Mutating a nanobody against a glutaredoxin domain-containing protein

The target is a glutaredoxin domain-containing protein from Enterococcaceae.

Target sequence: MKTQQLTIYTRPTCLDCQDLKLFLNENNVAYLLKEVATGSQEEEELIALTGNRIVPTLHFQPKGLFKKAQLFTGFAANRQAIIKLLTLA

Starting nanobody, numbered sequentially along the chain: DVQLVESGGGLVQAGGSLGLSCAASGTISSDNIMGWYRQAPGKQREMVATSYPGGPPVYADSAKGRFTISRDNAKNTVYLQMNSLKPEDTAVYYCNYVDRLSPNVLILYWGQGTQVTVSS

This is the structural model for those sequences.
């Protein structure tokens, strides 16, 4: 049982999103996928969390007593930080 | 770090009103997003209202016309005025605070939640 849940917000045609999915799948990282379509509920969620609609966005939501979540905008831009966080999870 | 304390929840009859507040303390930045979410038993947490810096608030369809988010930046507090309450508004209401550390990294803080129960 992991102490965090990973949700990713993506678009099908986004290359950085494709790289992220490949990376996570190759490393057997579980995640919840939210595909972001213009005007969709998923887009509204993304904007409420980040103030923009940039994908991919990774949302590391803790379970249990932790009330602090971390989000990254972009996979390539945050690759090292994401790898470190996943290793600790 | 940021701490959030929600208050104002309780039991109210259908058609009634409640005001929620959420005070943020700690390392507070300007130009942050604050908002209200709710989660009913067996359902996913959903956005209710969001206050954006430099823009109008955004409401879920279920809240439009009945709920109003407002903000006192001097007190680092966000409010949710809920009117014309219905039993389906029964949920734990959570406050959030979004801290942008850099263009690419954000931290989200969540409160403990406050129970709102609307009886028929």
């Amino acid at each position: 049982m992991k102490t965090q849940q990973l949700t990713i917000y993506t678009r099908p045609t986004c290359l950085d999103c494709q790289d992220l999915k490949l990376f996570l799948n190759e490393n057997n990282v579980a995640y919840l996928l939210k595909e972001v379509a213009t005007g969709s509920q998923e887009e509204e969620e993304l904007i409420a969390l980040t103030g923009n609609r940039i994908v991919p966005t990774l949302h590391f939501q803790p379970k249990g007593l932790f009330k602090k979540a971390q989000l990254f905008t972009g996979f390539a831009a945050n690759r090292q930080a994401i790898i470190k966080l996943l290793t600790l999870a | 770090d940021v701490q959030l304390v929600e208050s104002g929840g309780g039991l109210v009859q259908a058609g009634g009103s409640l005001g929620l507040s959420c005070a943020a303390s700690g390392t507070i930045s300007s130009d942050n997003i604050m908002g209200w979410y709710r989660q009913a038993p067996g359902k996913q947490r959903e956005m209710v209202a969001t206050s954006y810096p430099g823009g109008p608030p955004v409401y879920a369809d279920s809240a439009k016309g009945r709920f109003t988010i407002s903000r006192d930046n001097a007190k680092n507090t966000v409010y949710l005025q809920m009117n014309s309450l219905k039993p389906e508004d029964t949920a734990v209401y959570y406050c959030n605070y979004v801290d942008r550390l850099s263009p690419n990294v954000l931290i989200l803080y969540w409160g403990q939640g406050t129970q709102v129960t609307v009886s028929s």

All structures here are computed models, and every effect on binding is predicted from them rather than measured.

What happens when the nanobody takes I33Y/I107W, enlarging side chains in CDR1 and CDR3?

Result: Predicted affinity falls sharply. In the starting design, which remains the parent, I33 only grazes the target around A48 and T50, while I107 rests against target K68 and Q70. The variant cannot be placed reliably. The rings may be too bulky, but neither is tested alone.

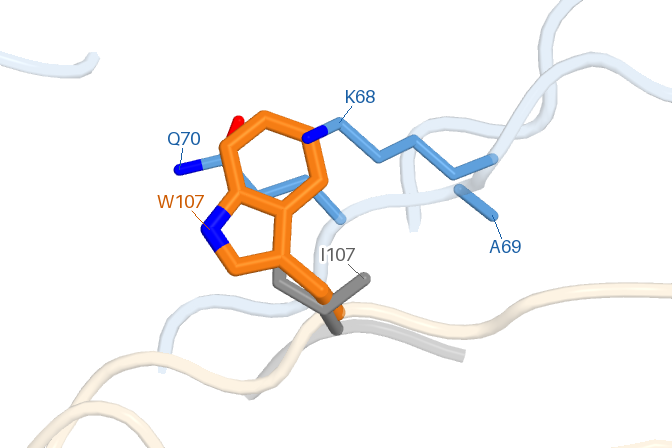
I107W beside target K68, A69 and Q70, with the old side chain gray, the new one orange and target residues blue. Only one of the repeated predictions is pictured each time, with dashes for its possible hydrogen bonds; the description keeps to bonds found in a majority of the models.

How does Y52F/R100E/L106T/Y109F, spanning CDR2 and CDR3, compare with the parent?

Result: There is a large fall in predicted affinity, and no dependable model of the complex. In the parent, Y52 and R100 hydrogen-bond to the target backbone at A48 and T50, L106 lies against target T50 and L71, and Y109 meets target K68. Removing hydroxyls, reversing a charge and making a packing residue polar could all contribute.

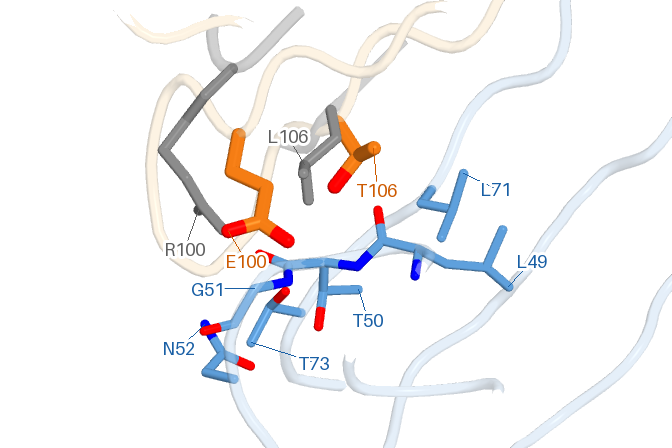
L106T and R100E, laid onto the parent's pose, with target T50, N52 and L71.

What does Y109F in CDR3 do by itself?

Result: Predicted affinity falls. Either ring lies against target K68, so the contacts do not explain why the tyrosine hydroxyl is preferred.

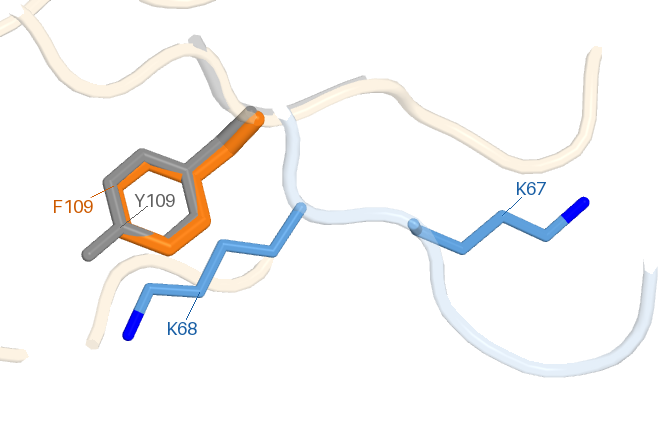
Y109F with target K67 and K68.

What follows from I107L, an exchange of isomers in CDR3?

Result: The exchange lowers predicted affinity. Leucine touches target K68 and Q70 just as isoleucine does. The neighboring binder residues pair with a target strand through their backbones, so isoleucine's branched shape may suit this extended stretch better.

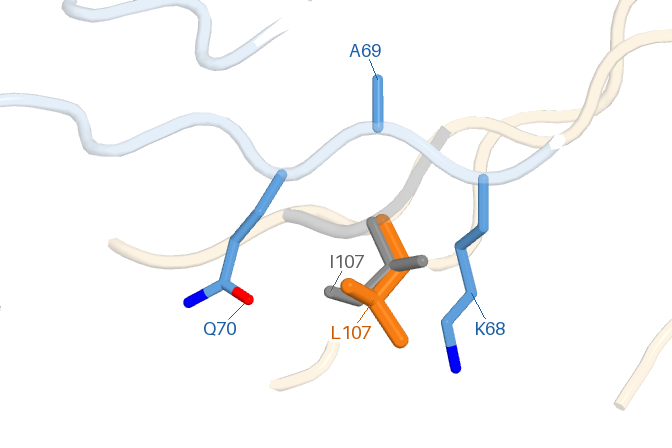
I107L with target K68, A69 and Q70.

How does the CDR3 variant L108G/Y109R fare?

Result: Its predicted affinity falls steeply, and its placement is uncertain. The parent's L108 nestles against target L49 and L71 and bonds backbone to backbone with target A69. Glycine removes that hydrophobic side chain, while arginine puts a positive charge where Y109 meets target K68. Either could be costly.

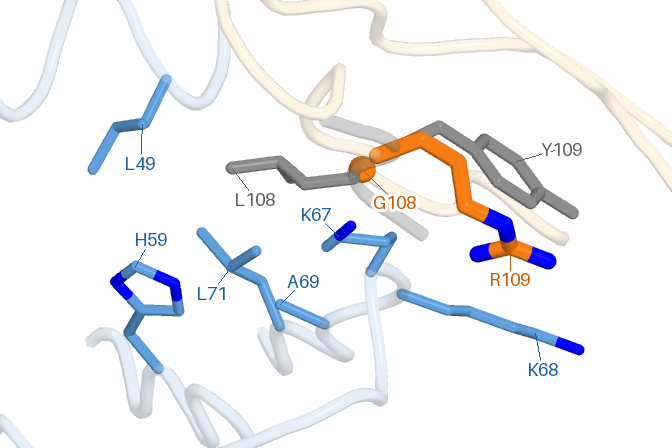
L108G and Y109R, overlaid on the parent's pose, with target L49, K68, A69 and L71.

What is the effect of I33Y/P103G, in CDR1 and CDR3?

Result: Predicted affinity falls far below the parent's, with no reliable bound arrangement. Both original residues touch the target only lightly, I33 around T50 and P103 at T73. I33Y has now appeared in two large losses, which suggests crowding, although glycine may also loosen CDR3.

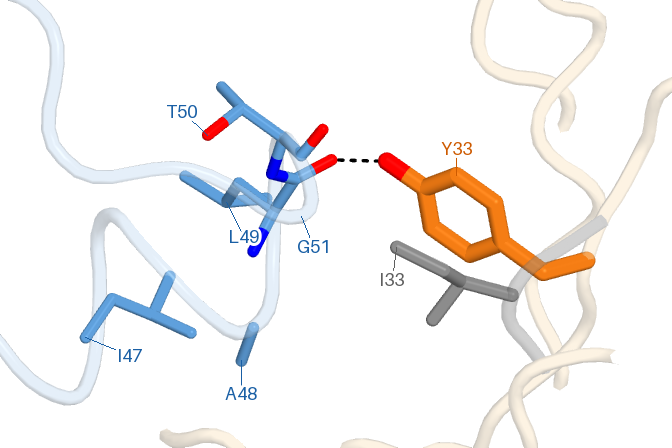
I33Y with target I47, A48, T50 and G51.

What if the only mutation is L108T in CDR3?

Result: Predicted affinity falls sharply, and no trustworthy complex emerges. Threonine is shorter and more polar than leucine, so it probably covers the hydrophobic target residues L49 and L71 poorly.

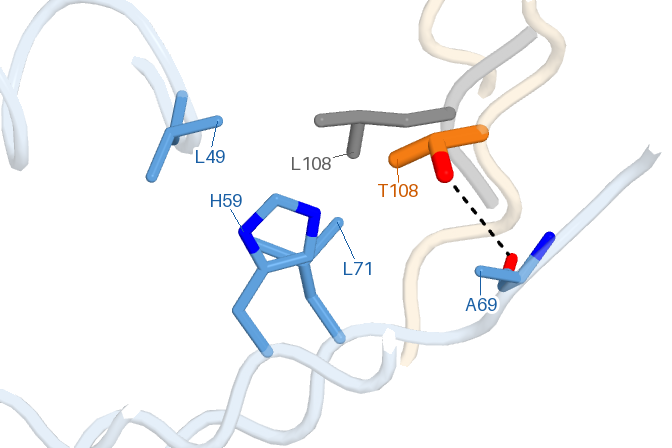
L108T with target L49, H59, A69 and L71.

How does N104F, placing an aromatic ring in CDR3, change the prediction?

Result: It brings a fall in predicted affinity. F104 retains asparagine's backbone hydrogen bond with target T73, adds packing against target A77 and bonds through its backbone to target N78. Binder I33 also settles against target T50. These added contacts leave the loss unexplained.

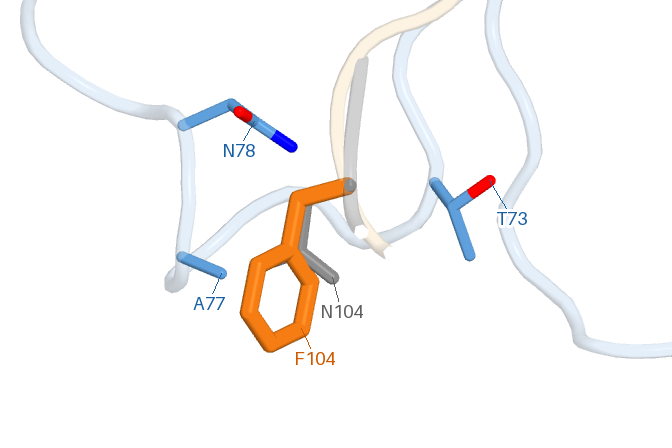
N104F with target T73, A77 and N78.

What does L108P do in CDR3?

Result: A steep fall in predicted affinity follows, and the binding position is unresolved. Proline cannot match leucine's reach toward target L49 and L71. It also lacks a backbone NH, which may disrupt pairing with target A69.

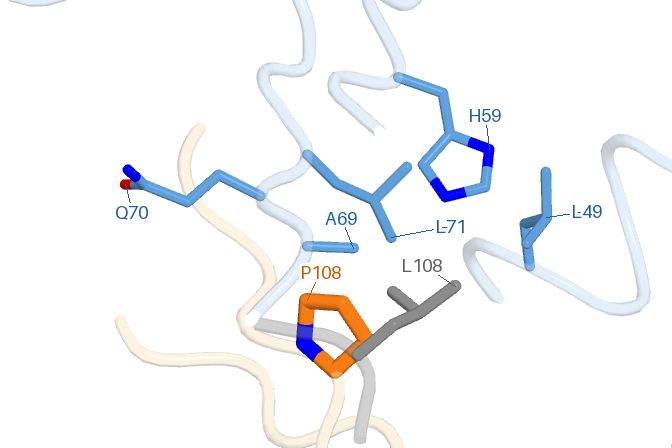
L108P with target L49, A69 and L71.

Where does the CDR3 pair R100Q/V105I leave the design?

Result: Predicted affinity falls. I105 lies against target F72 as valine does, but Q100 loses arginine's hydrogen bond to the backbone of target T50 and finds no lasting partner. That loss is a plausible cause, though the mutations are not separated.

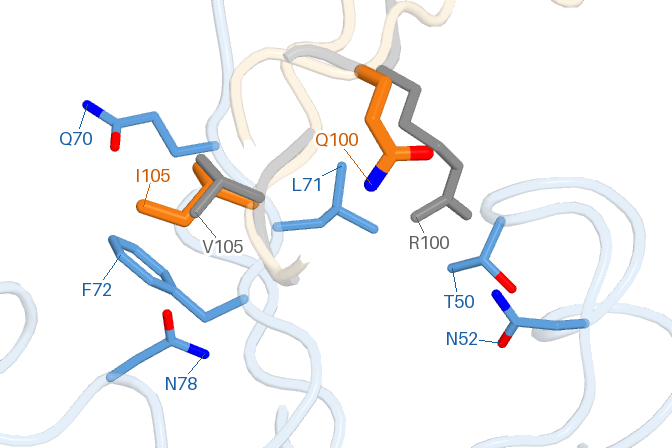
V105I and R100Q with target T50, N52 and F72.

What comes of rewriting CDR3 with N104K/I107V/L108W/Y109M?

Result: The variant shows a large fall in predicted affinity and cannot be positioned with confidence. The original residues run along the target from K68 to T73. Tryptophan may be too large for leucine's place beside target L49 and L71, but the other mutations could matter too.

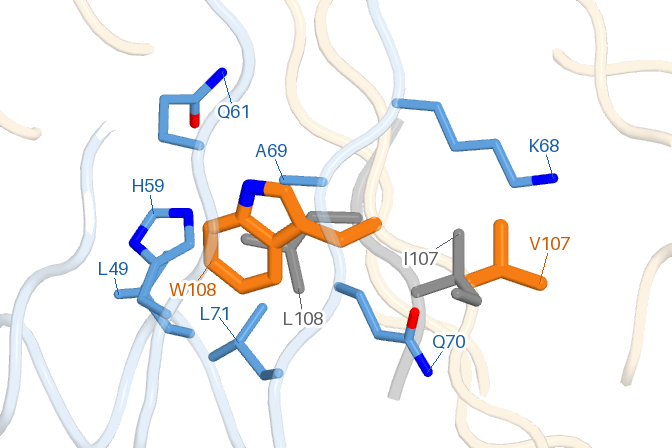
L108W and I107V, laid onto the parent's pose, with target L49, K68, Q70 and L71.

How does N104L/I107M, also in CDR3, perform?

Result: Predicted affinity falls greatly. L104 keeps the backbone bond with target T73 and now packs against it, while M107 preserves contact with target K68 and Q70. Elsewhere, binder Y37 meets target L49, and binder D61 approaches target E44. Repulsion between those acids may contribute, as may methionine's flexibility.

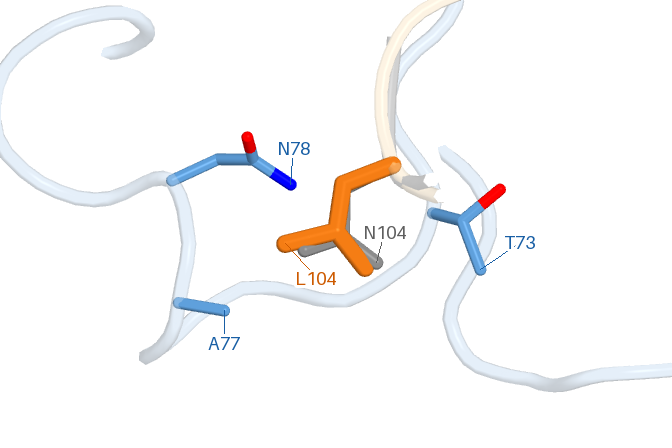
N104L with target T73, A77 and N78.

What happens with N96F/N104S/L106N/Y109W in CDR3?

Result: Together they make predicted affinity fall. F96 only brushes target A48, S104 adds packing with target T73 and a hydrogen bond to target N78, and W109 stays against target K68. N106 still holds target L71 but trades packing against target T50 for a bond to the backbone of target L49.

Binder M47 and V58 reach target E44, but the like-charged binder D61 also comes close. Binder D1 loses its salt bridge to target K68, and binder R100 and W110 lose their bonds to the target backbone. These costs may outweigh the gains.

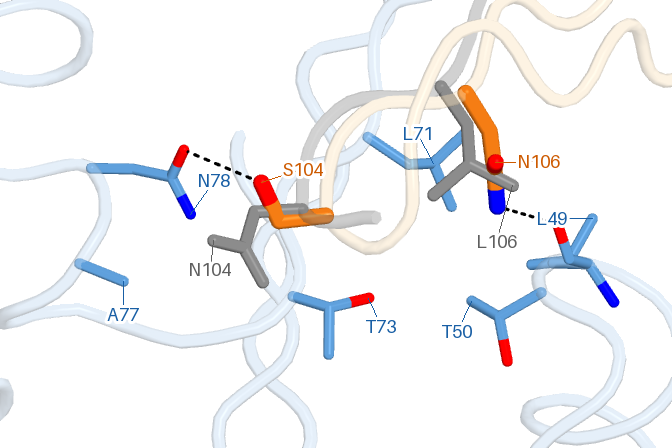
L106N and N104S with target L49, T50, L71, T73 and N78.

What does lengthening a CDR2 side chain with V58L do?

Result: Predicted affinity rises, and this variant becomes the parent. Valine makes no persistent contact, whereas leucine reaches E44 and A48 on a target helix, probably thanks to its extra length. Binder I33, M47 and L108 gain packing against target T50, E44 and A69, respectively, while binder Y52 stops packing against target I47.

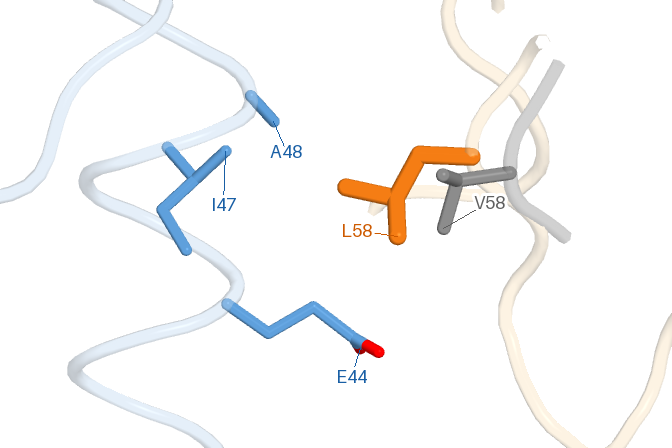
V58L with target E44, I47 and A48.

On this parent, how does T50P/L106I, in the binder's CDR2 and CDR3, fare?

Result: Predicted affinity falls sharply. P50 still touches target A48, and I106 keeps the contacts with target L71 while adding target T50. However, binder L58 loses target E44 and A48, and binder I33 loses target T50. Although binder Q112 gains target F66, the pattern suggests a poorer fit against the helix.

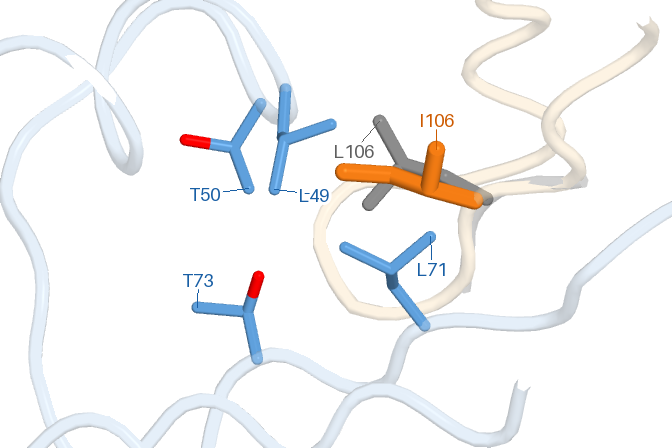
L106I with target L49, T50, L71 and T73.

What is the outcome of G54Y/V98I, in CDR2 and CDR3?

Result: A rise in predicted affinity carries both mutations into the parent. V98 merely grazes target L49, while the larger I98 packs against it. Position 54 has no stable contact before or after, so hydrophobic packing at 98 is the likelier explanation, though it is not isolated. Binder Q112 gains target F66, while binder L108 loses packing with target A69 and binder W110 loses its backbone bond with target K67.

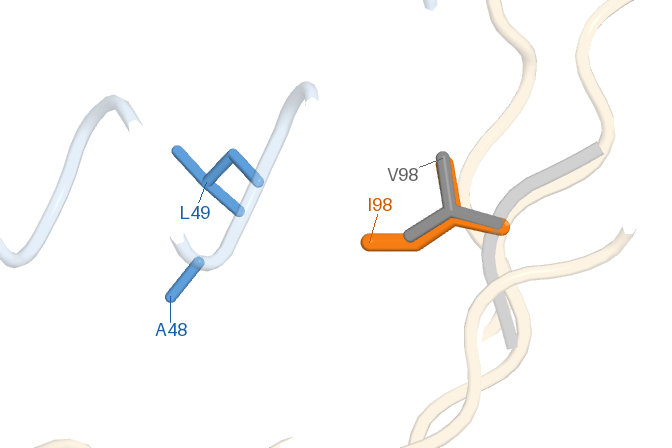
V98I with target A48 and L49.

How does the CDR3 variant I98L/N104W/V105A/L106W compare?

Result: Predicted affinity falls a long way, and the complex cannot be modelled reliably. In the parent, these positions meet target L49, T73, F72 and L71, respectively. The tryptophans may crowd the paired strands, and alanine may leave target F72 poorly covered.

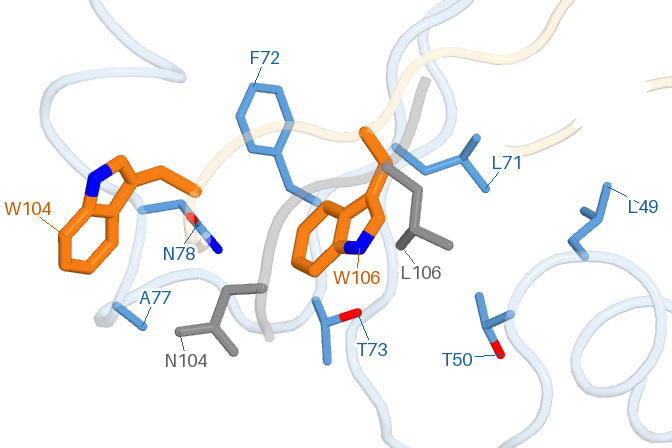
L106W and N104W, overlaid on the parent's pose, with target T50, L71, T73 and N78.

What about shortening CDR1 and CDR3 side chains with I33V/L106V?

Result: The fall in predicted affinity is large, with no convincing placement on the target. Both parent residues lie against target T50, and L106 also covers target L71. Valines may be too short to maintain this shared packing.

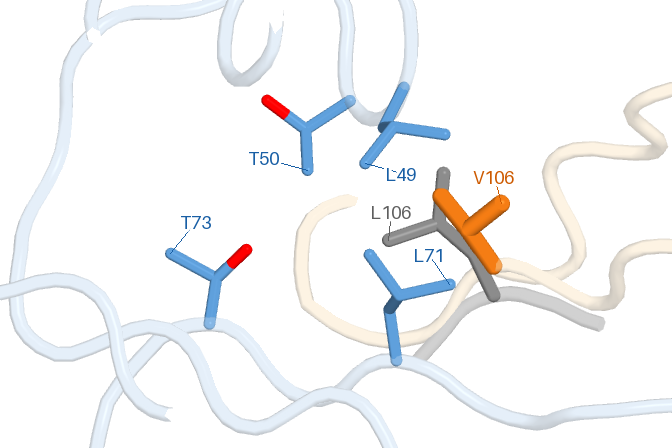
L106V with target L49, T50, L71 and T73.

What does Y52F/G55Q/D99S/N104T do across CDR2 and CDR3?

Result: Predicted affinity rises, and all these mutations are kept. In the parent, Y52 touches target G51 and bonds to the backbone of target I47. F52 gives up that bond but packs across target I47, A48 and G51, a largely nonpolar surface. Q55 newly brushes target I47 and G51, and position 99 still has no regular partner. T104 keeps the backbone bond with target T73, adds packing there and hydrogen-bonds to target N78. No single mutation can take the credit.

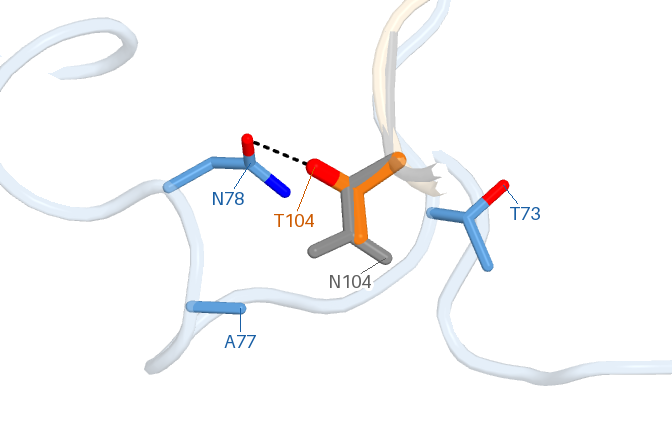
N104T with target T73, A77 and N78.

The best design carries Y52F/G54Y/G55Q/V58L/V98I/D99S/N104T. Its interface is modelled with confidence, and its predicted affinity is far above that of the start.

Final sequence: DVQLVESGGGLVQAGGSLGLSCAASGTISSDNIMGWYRQAPGKQREMVATSFPYQPPLYADSAKGRFTISRDNAKNTVYLQMNSLKPEDTAVYYCNYISRLSPTVLILYWGQGTQVTVSS

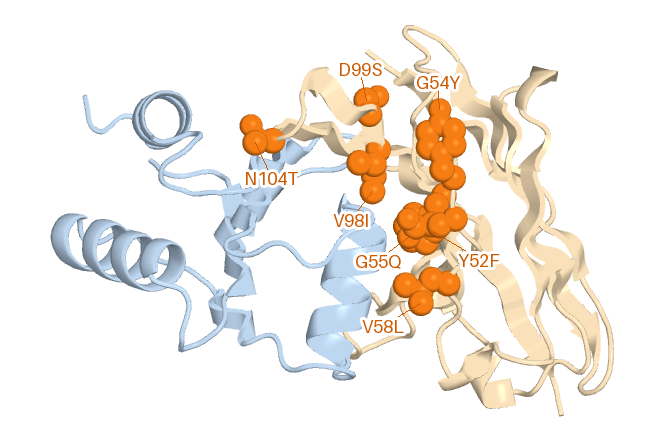
The whole final complex, with the target pale blue, the binder pale orange and side chains that differ from the start as orange spheres.

The predictions favor a binder whose CDR3 pairs with the target's strand, with the backbone at 104, 106 and 108 bonding to target T73, L71 and A69. Leucine suits 108 and apparently 106, both lying against target L71, although 106 is only changed alongside other positions. Isoleucine is preferred at 107 and tyrosine at 109, beside target K68, while binder V105 covers target F72. At 104, a small hydroxyl-bearing residue can reach target N78, though it does not ensure a gain. The best design also keeps the polar links from binder R100 to the target backbone and from binder D1 to target K68.

Along the target helix from E44 to T50, the predictions favor hydrophobic side chains with enough reach: most clearly leucine at binder position 58, and probably isoleucine at 33 and 98 and phenylalanine at 52. They disfavor threonine or proline at 108 and phenylalanine at 104. Combined mutations also suggest avoiding tryptophan within the paired strand, tyrosine at 33, the loss of R100, and an acidic residue close to target E44.